Biochemist: The target is the NADH:ubiquinone oxidoreductase 30kDa subunit domain-containing protein from Halarcobacter anaerophilus.

Target sequence: MEKIEVNIDEVKNKIKEFYKPDLWHFVCLNANDIEGTCKLQWIFSKYEEKENFTVFECDVAFNATVPTITDIIPSAIMSEMEIVDLFGLKIQTIKKGLYLDETSQQTPLKEKNGN

Starting minibinder: GRRRRRISYDFAVLAETPEEDYETLRRKAERRIEELRKFARRRGMRITRASIYELVSSDDPDSPVVQAEIEFEV

Predicted starting complex, target first:
């Protein structure tokens, strides 16, 4: 397992440079409470070798705003929504007609077409 | 007839301390699946399949990993 420590400000760019969708499976975004600090982990496994993990790690405060990677990896939306629900983290979302209303807790998987 | 959509979702649980073994990680994964059932209900989805399996990291056989594969139905 390769663990790559990153700053929250650089993680999106590092993932963009790293991610090749035919080589790497995005497994999930984890959020762990380690003595009051939130350890974020973006976990990737290699399709040809599922035991080959690469993990981008970042420590943040639980009130931090975390960049979304859904513009790079759309399947990350589920992990991002889960950690918001469980930990109350704030995810910087991309405001488009696909996202409805953050205050109503709607998911992008619901009807997304505008009126 | 009614059309149903299926969404695949994976997660992994990593050992954060040397004391965390596969049994500990499996229990953490099971708790997370129960939280995912609540999450699914709030969004009009349900979990139709959940599989948990144990992996060894390819470069560190003493670092246990538990991975879960989840299927949601909308």

Structural biologist: All structures and binding effects here are computed, not measured.

Biochemist: What does Phe39Asn/Val65Trp do to the binder?

Structural biologist: Phe39 rests against the target's helical Met78, Met81, Glu82 and Asp85, and Val65 against its Phe53. The candidate ranks far lower, with no reliable pose. Asparagine probably cannot cover that helical surface, though the bulky tryptophan may also interfere.

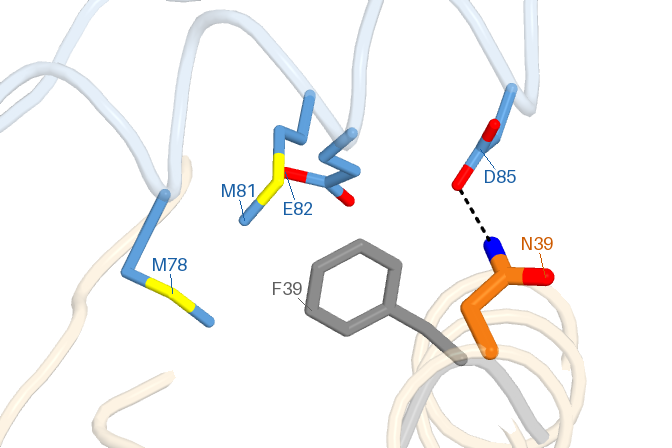
Phe39Asn beside target Met78, Met81, Glu82 and Asp85, with the old side chain gray, the new orange and the target blue. Only one of the repeated predictions is pictured each time, with dashes for its possible hydrogen bonds; the text counts only contacts that most of the models share.

Biochemist: And Arg32Lys/Phe39Leu?

Structural biologist: Arg32 hydrogen-bonds to target Asn30 and pairs with Glu82, which Phe39 also touches. This underperforms in silico, and its placement is uncertain. Keeping charge and hydrophobicity seems insufficient, so shape may matter.

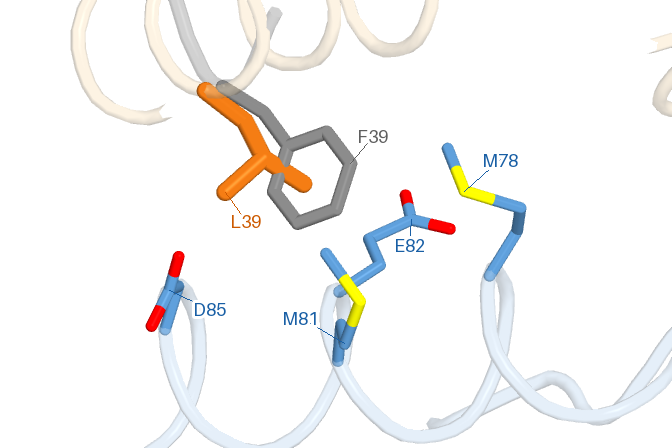
Phe39Leu with target Met78, Met81, Glu82 and Asp85.

Biochemist: What about Arg32Ile/Tyr53Leu?

Structural biologist: Arg32 links target Asn30 and Glu82, while Tyr53 only grazes target Lys50. The pair ranks much lower and docks unconvincingly. I suspect the isoleucine, which can make neither polar link.

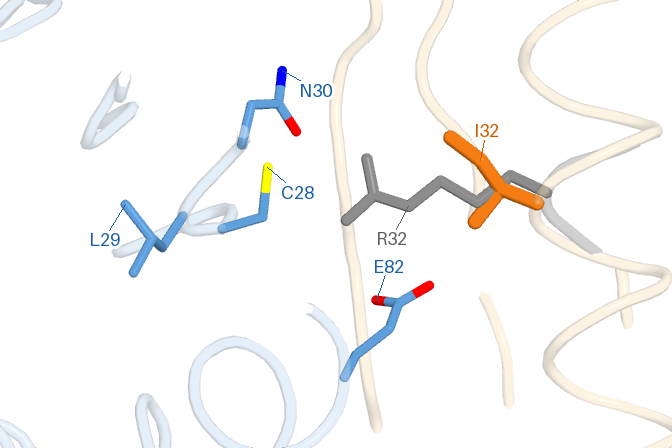
Arg32Ile, overlaid on the earlier pose, near target Asn30 and Glu82.

Biochemist: How does Gln67Leu/Glu69Phe fare?

Structural biologist: Gln67 brushes target Val27 and Phe53, and Glu69 forms a salt bridge with Lys50. The ranking is essentially unchanged, so the starting design remains the current lead. The bridge disappears and the binder shifts, losing hydrogen bonds to target Met1 but gaining packing on Met78 and Glu51, which perhaps compensates.

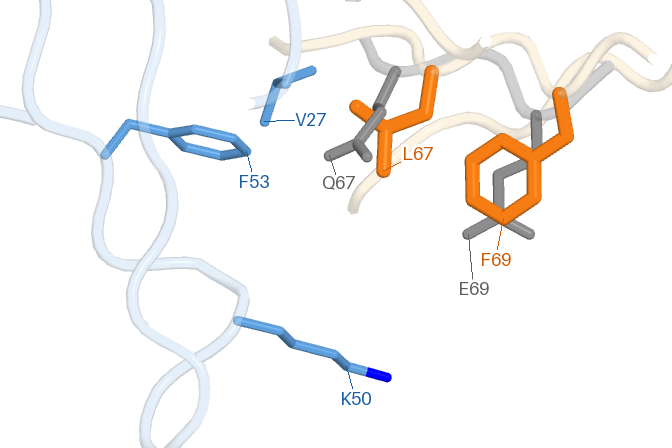
Gln67Leu/Glu69Phe with target Val27, Lys50 and Phe53.

Biochemist: Tyr9Phe/Phe39Tyr?

Structural biologist: Tyr9 lies against target Met78 and Ser79 and hydrogen-bonds to Ser79 and Glu82; Phe39 covers the same helix. The swap ranks lower, without a trustworthy pose. Either the lost hydroxyl or the added one could be responsible.

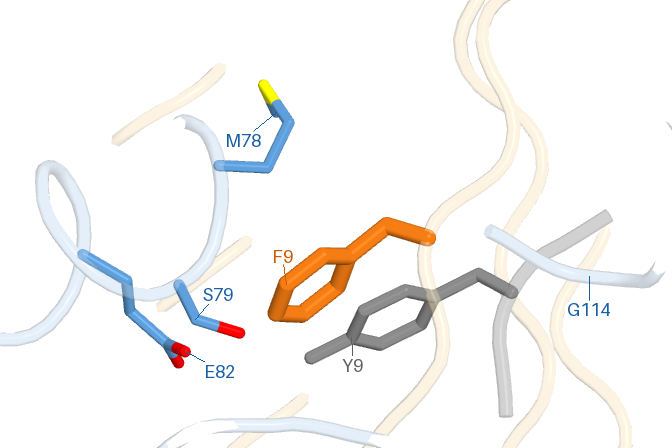
Tyr9Phe with target Met78, Ser79 and Glu82.

Biochemist: What happens with Val13Ala/Gln67Tyr?

Structural biologist: Val13 has no stable contact, and Gln67 just reaches target Val27 and Phe53. This candidate outperforms by a wide margin in silico and becomes the current lead. Tyr67 nestles against Val27, Lys50 and Phe53, while Ala13 stays unengaged. The ring plausibly fills space that glutamine and leucine leave open, though neither mutation appears alone.

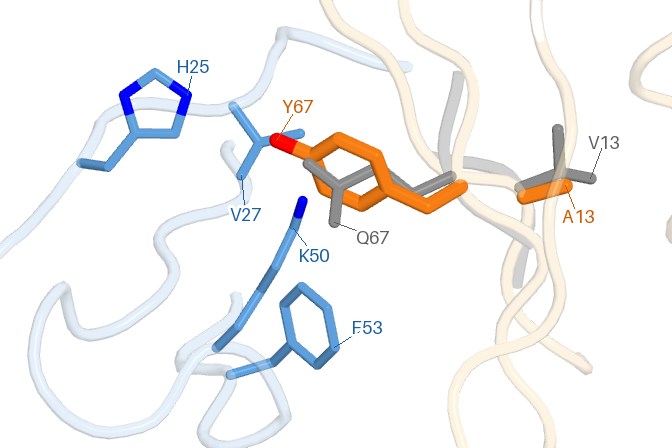
Val13Ala/Gln67Tyr with target His25, Val27, Lys50 and Phe53.

Biochemist: On that background, Leu36Phe/Glu69Ala?

Structural biologist: Leu36 leans on target Glu82, and Glu69 pairs with Lys50. It ranks far lower. Phe36 contacts Met78 instead, and the bridge goes, along with binder Tyr9's bond to Ser79 and Tyr67's contact with Lys50. Since losing the bridge is tolerated in Gln67Leu/Glu69Phe, crowding at the target helix may contribute.

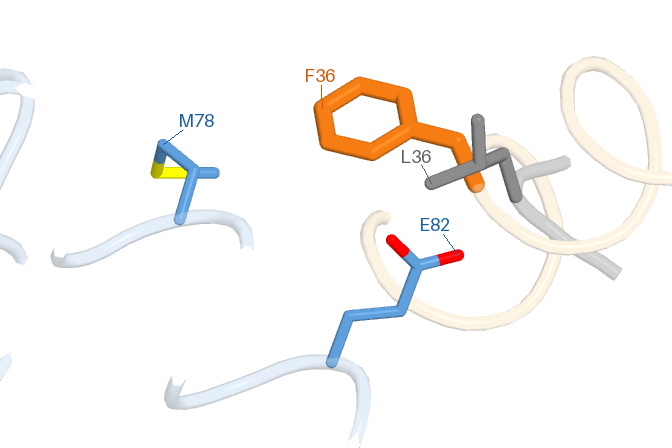
Leu36Phe with target Met78 and Glu82.

Biochemist: And Ala12Leu/Glu16Arg?

Structural biologist: Ala12's backbone bonds to target Asn30. Glu16 pairs with target Lys3 and Lys39 and hydrogen-bonds to Gln41, despite nearby Glu57. The result underperforms in silico. Leu12 adds packing on Ile43 and Phe53, and Arg16 turns toward Asn32, Asp33 and Ile34, but the binder moves and Tyr67 loses its packing. Those losses and the broken salt bridges probably outweigh the gains.

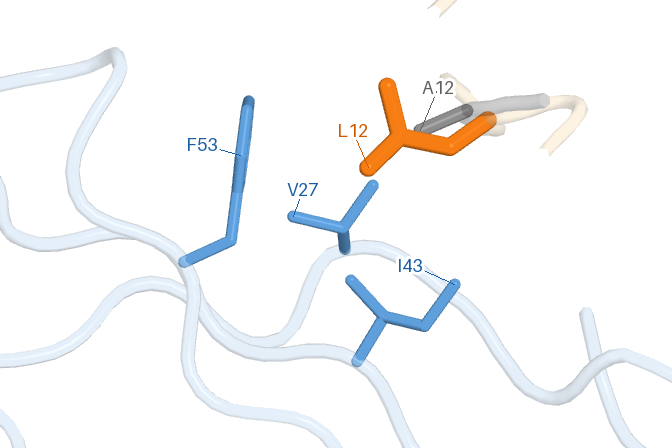
Ala12Leu with target Val27, Ile43 and Phe53.

Biochemist: What of Glu16Trp/Phe39Lys/Asp59Arg/Glu69Ala?

Structural biologist: Glu16 and Glu69 pair with target lysines, Phe39 covers the helix, and Asp59 sits near the target's like-charged Glu49. This ranks much lower, with no dependable pose. Any relief of repulsion is presumably swamped by losing salt bridges and aromatic packing.

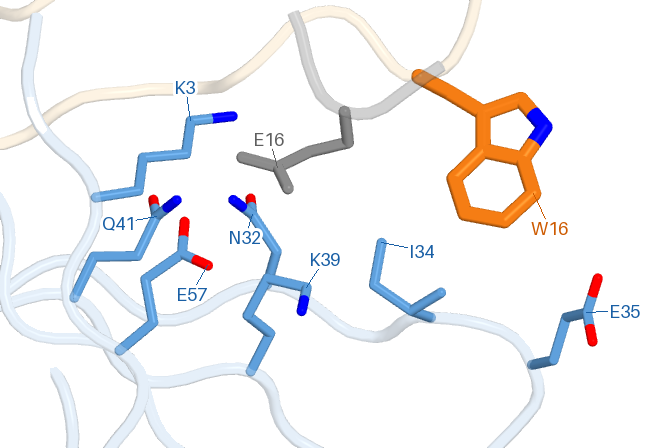
Glu16Trp near target Lys3, Lys39, Gln41 and Glu57.

Biochemist: Ala15Leu/Glu35Gly?

Structural biologist: Ala15 skims target Lys3, and Glu35 rests on Leu86. The candidate ranks higher and takes over as the current lead. Leu15 still hardly meets Lys3, and Gly35 only grazes Leu86, so the contacts don't explain the gain.

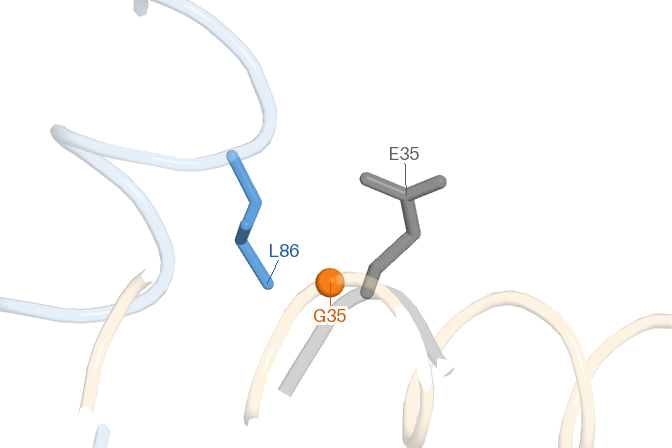
Glu35Gly beside target Leu86.

Biochemist: How about Asp10Asn/Glu16Ala/Arg32Asn/Leu55His?

Structural biologist: Asp10 bonds to target His25, and Glu16 to Lys39 and Gln41. Arg32 holds Leu29's backbone, Asn30 and Glu82, while Leu55 lies against Lys50, Glu51 and Phe53. Together they underperform heavily in silico. Asn10 keeps its bond, but Ala16 only packs, and binder Asn32 and His55 scarcely reach the target. New contacts nearby apparently cannot replace the lost salt bridges and leucine packing.

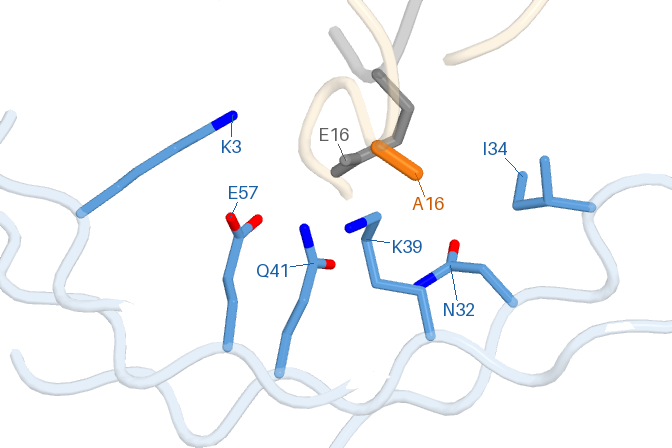
Glu16Ala near target Asn32, Ile34, Lys39 and Gln41.

Biochemist: And Phe11Tyr/Ser57Ala?

Structural biologist: Phe11 sits on target Cys28, and Ser57 brushes Met1 and Glu51. It ranks far lower. Tyr11 adds contact with Asn30 and Ala57 settles on Met1, while binder Tyr9 stops packing on Glu82. Burying the new hydroxyl might be costly, but the contacts leave so large a drop unexplained.

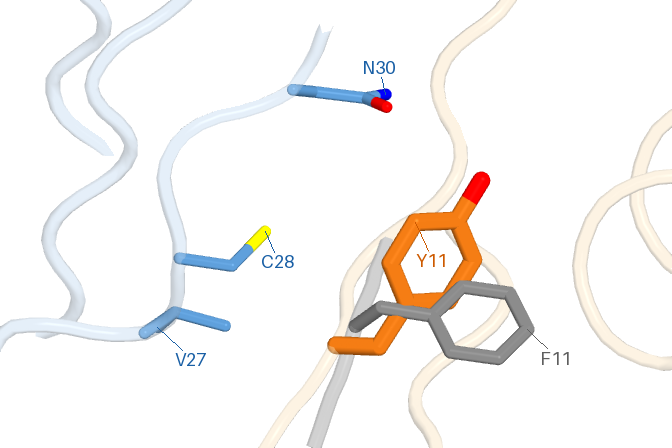
Phe11Tyr with target Val27, Cys28 and Asn30.

Biochemist: What does Glu16His/Arg32Gln/Tyr53Ala/Glu69Arg give?

Structural biologist: Glu16 pairs with target Lys39 and Arg32 with Glu82; Tyr53 and Glu69 both engage Lys50. The combination ranks much lower and finds no convincing placement. Stripping those polar links and putting arginine beside Lys50 probably spoils the charge match.

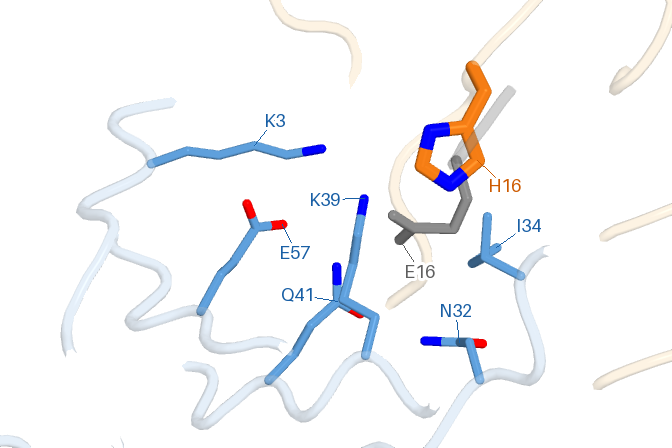
Glu16His, overlaid on the earlier pose, near target Lys3, Lys39 and Gln41.

Biochemist: Asp10Glu/Thr17Leu/Ser58Lys/Asp60Glu?

Structural biologist: Asp10 hydrogen-bonds to target His25 and Ser58 to Glu49, while Thr17 and Asp60 have no lasting contacts. This outperforms the current lead in silico and replaces it. Glu10 keeps the bond and also packs on His25, and Glu60 lies against target Met1, bonding to its backbone. Leu17 and Lys58 hold nothing steadily. The glutamates' extra reach may help, though the credit cannot be divided.

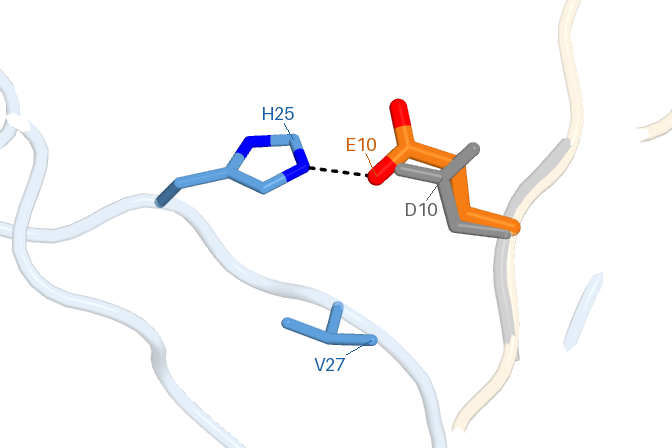
Asp10Glu with target His25 and Val27.

Biochemist: What about Ala12Ile/Arg32Tyr?

Structural biologist: Ala12's backbone and Arg32 both bond to target Asn30, and Arg32 also holds Leu29 and Glu82. The ranking falls far lower, and the pose is unreliable. Tyrosine cannot form the salt bridge, and branched isoleucine may crowd the target's strands.

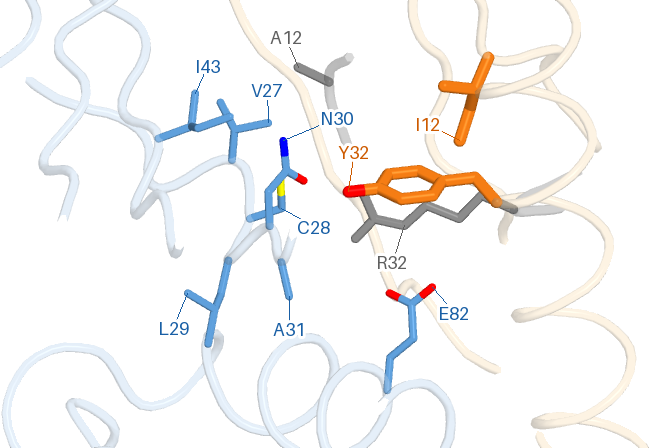
Ala12Ile/Arg32Tyr, overlaid on the earlier pose, near target Leu29, Asn30, Ile43 and Glu82.

Biochemist: And Glu10Lys/Val65Gln?

Structural biologist: Glu10 bonds to target His25, and Val65 touches Phe53. This candidate underperforms sharply in silico. Both replacements still pack, but the His25 bond vanishes, and binder Tyr53, Tyr67 and Glu69 all release Lys50. His25 may prefer a hydrogen-bond acceptor, and Phe53 a nonpolar neighbor.

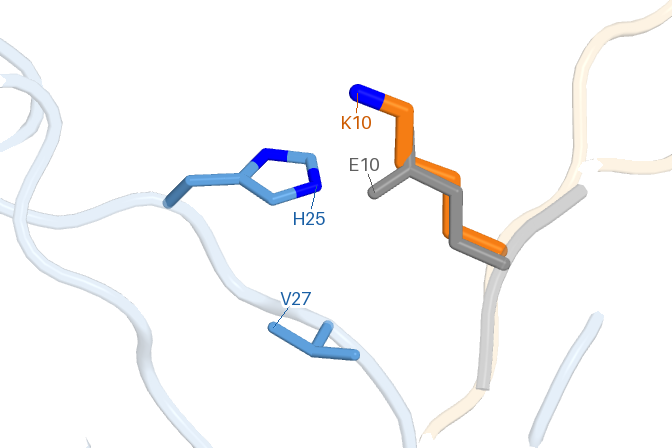
Glu10Lys with target His25 and Val27.

Biochemist: How does Tyr9Lys/Leu14Ile do?

Structural biologist: Tyr9 engages target Met78, Ser79 and Glu82, and Leu14 tucks against Met1, Ile43 and Val55. It ranks far lower, with no credible pose. Lysine lacks the ring and hydroxyl that seem to suit the helix, and isoleucine's branching may fit poorly.

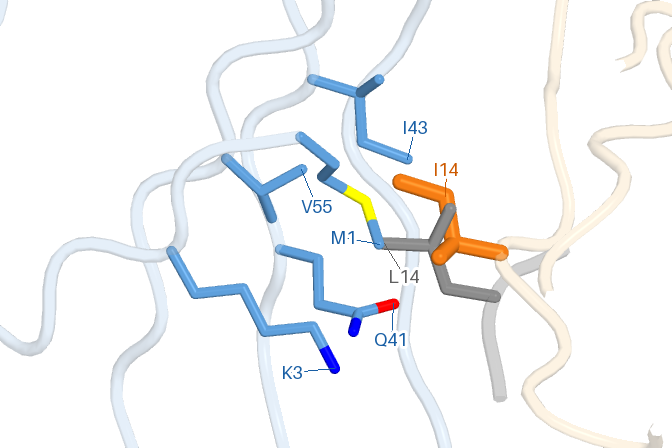
Leu14Ile with target Met1, Ile43 and Val55.

Biochemist: Which design comes out best?

Structural biologist: The one carrying Val13Ala/Gln67Tyr, Ala15Leu/Glu35Gly and Asp10Glu/Thr17Leu/Ser58Lys/Asp60Glu. It ranks far higher than the start, with a confidently predicted interface.

Final sequence: GRRRRRISYEFAALLELPEEDYETLRRKAERRIEGLRKFARRRGMRITRASIYELVSKDEPDSPVVYAEIEFEV

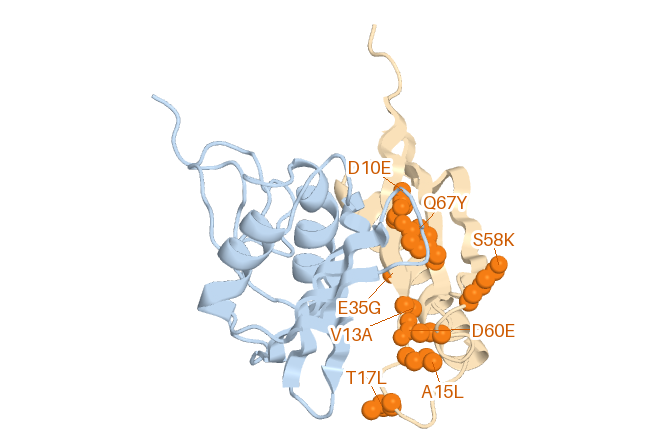
The final complex, with the target pale blue, the binder pale orange and side chains that differ from the start as orange spheres.

Biochemist: So what does this target want from a binder?

Structural biologist: The predictions favor aromatic side chains on its helix: Tyr9, with its hydroxyl, and Phe39. Binder Arg32 ties target Asn30 to Glu82, and Arg42 and Arg43 meet Asp85. On the target's strands, they favor Tyr67 against Val27, Lys50 and Phe53, nonpolar Phe11, Leu14, Leu55 and Val65, and a small Ala12 whose backbone bonds to Asn30. Glutamates suit binder positions 10, 16, 60 and 69, facing target His25, Lys3 and Lys39, Met1, and Lys50, respectively.

They disfavor replacing Tyr9, Glu16, Arg32 or Phe39, adding bulk at binder positions 11, 12 or 36, and putting positive charge at 10 or 69. Since the mutations always come in groups, each single-position preference remains an inference.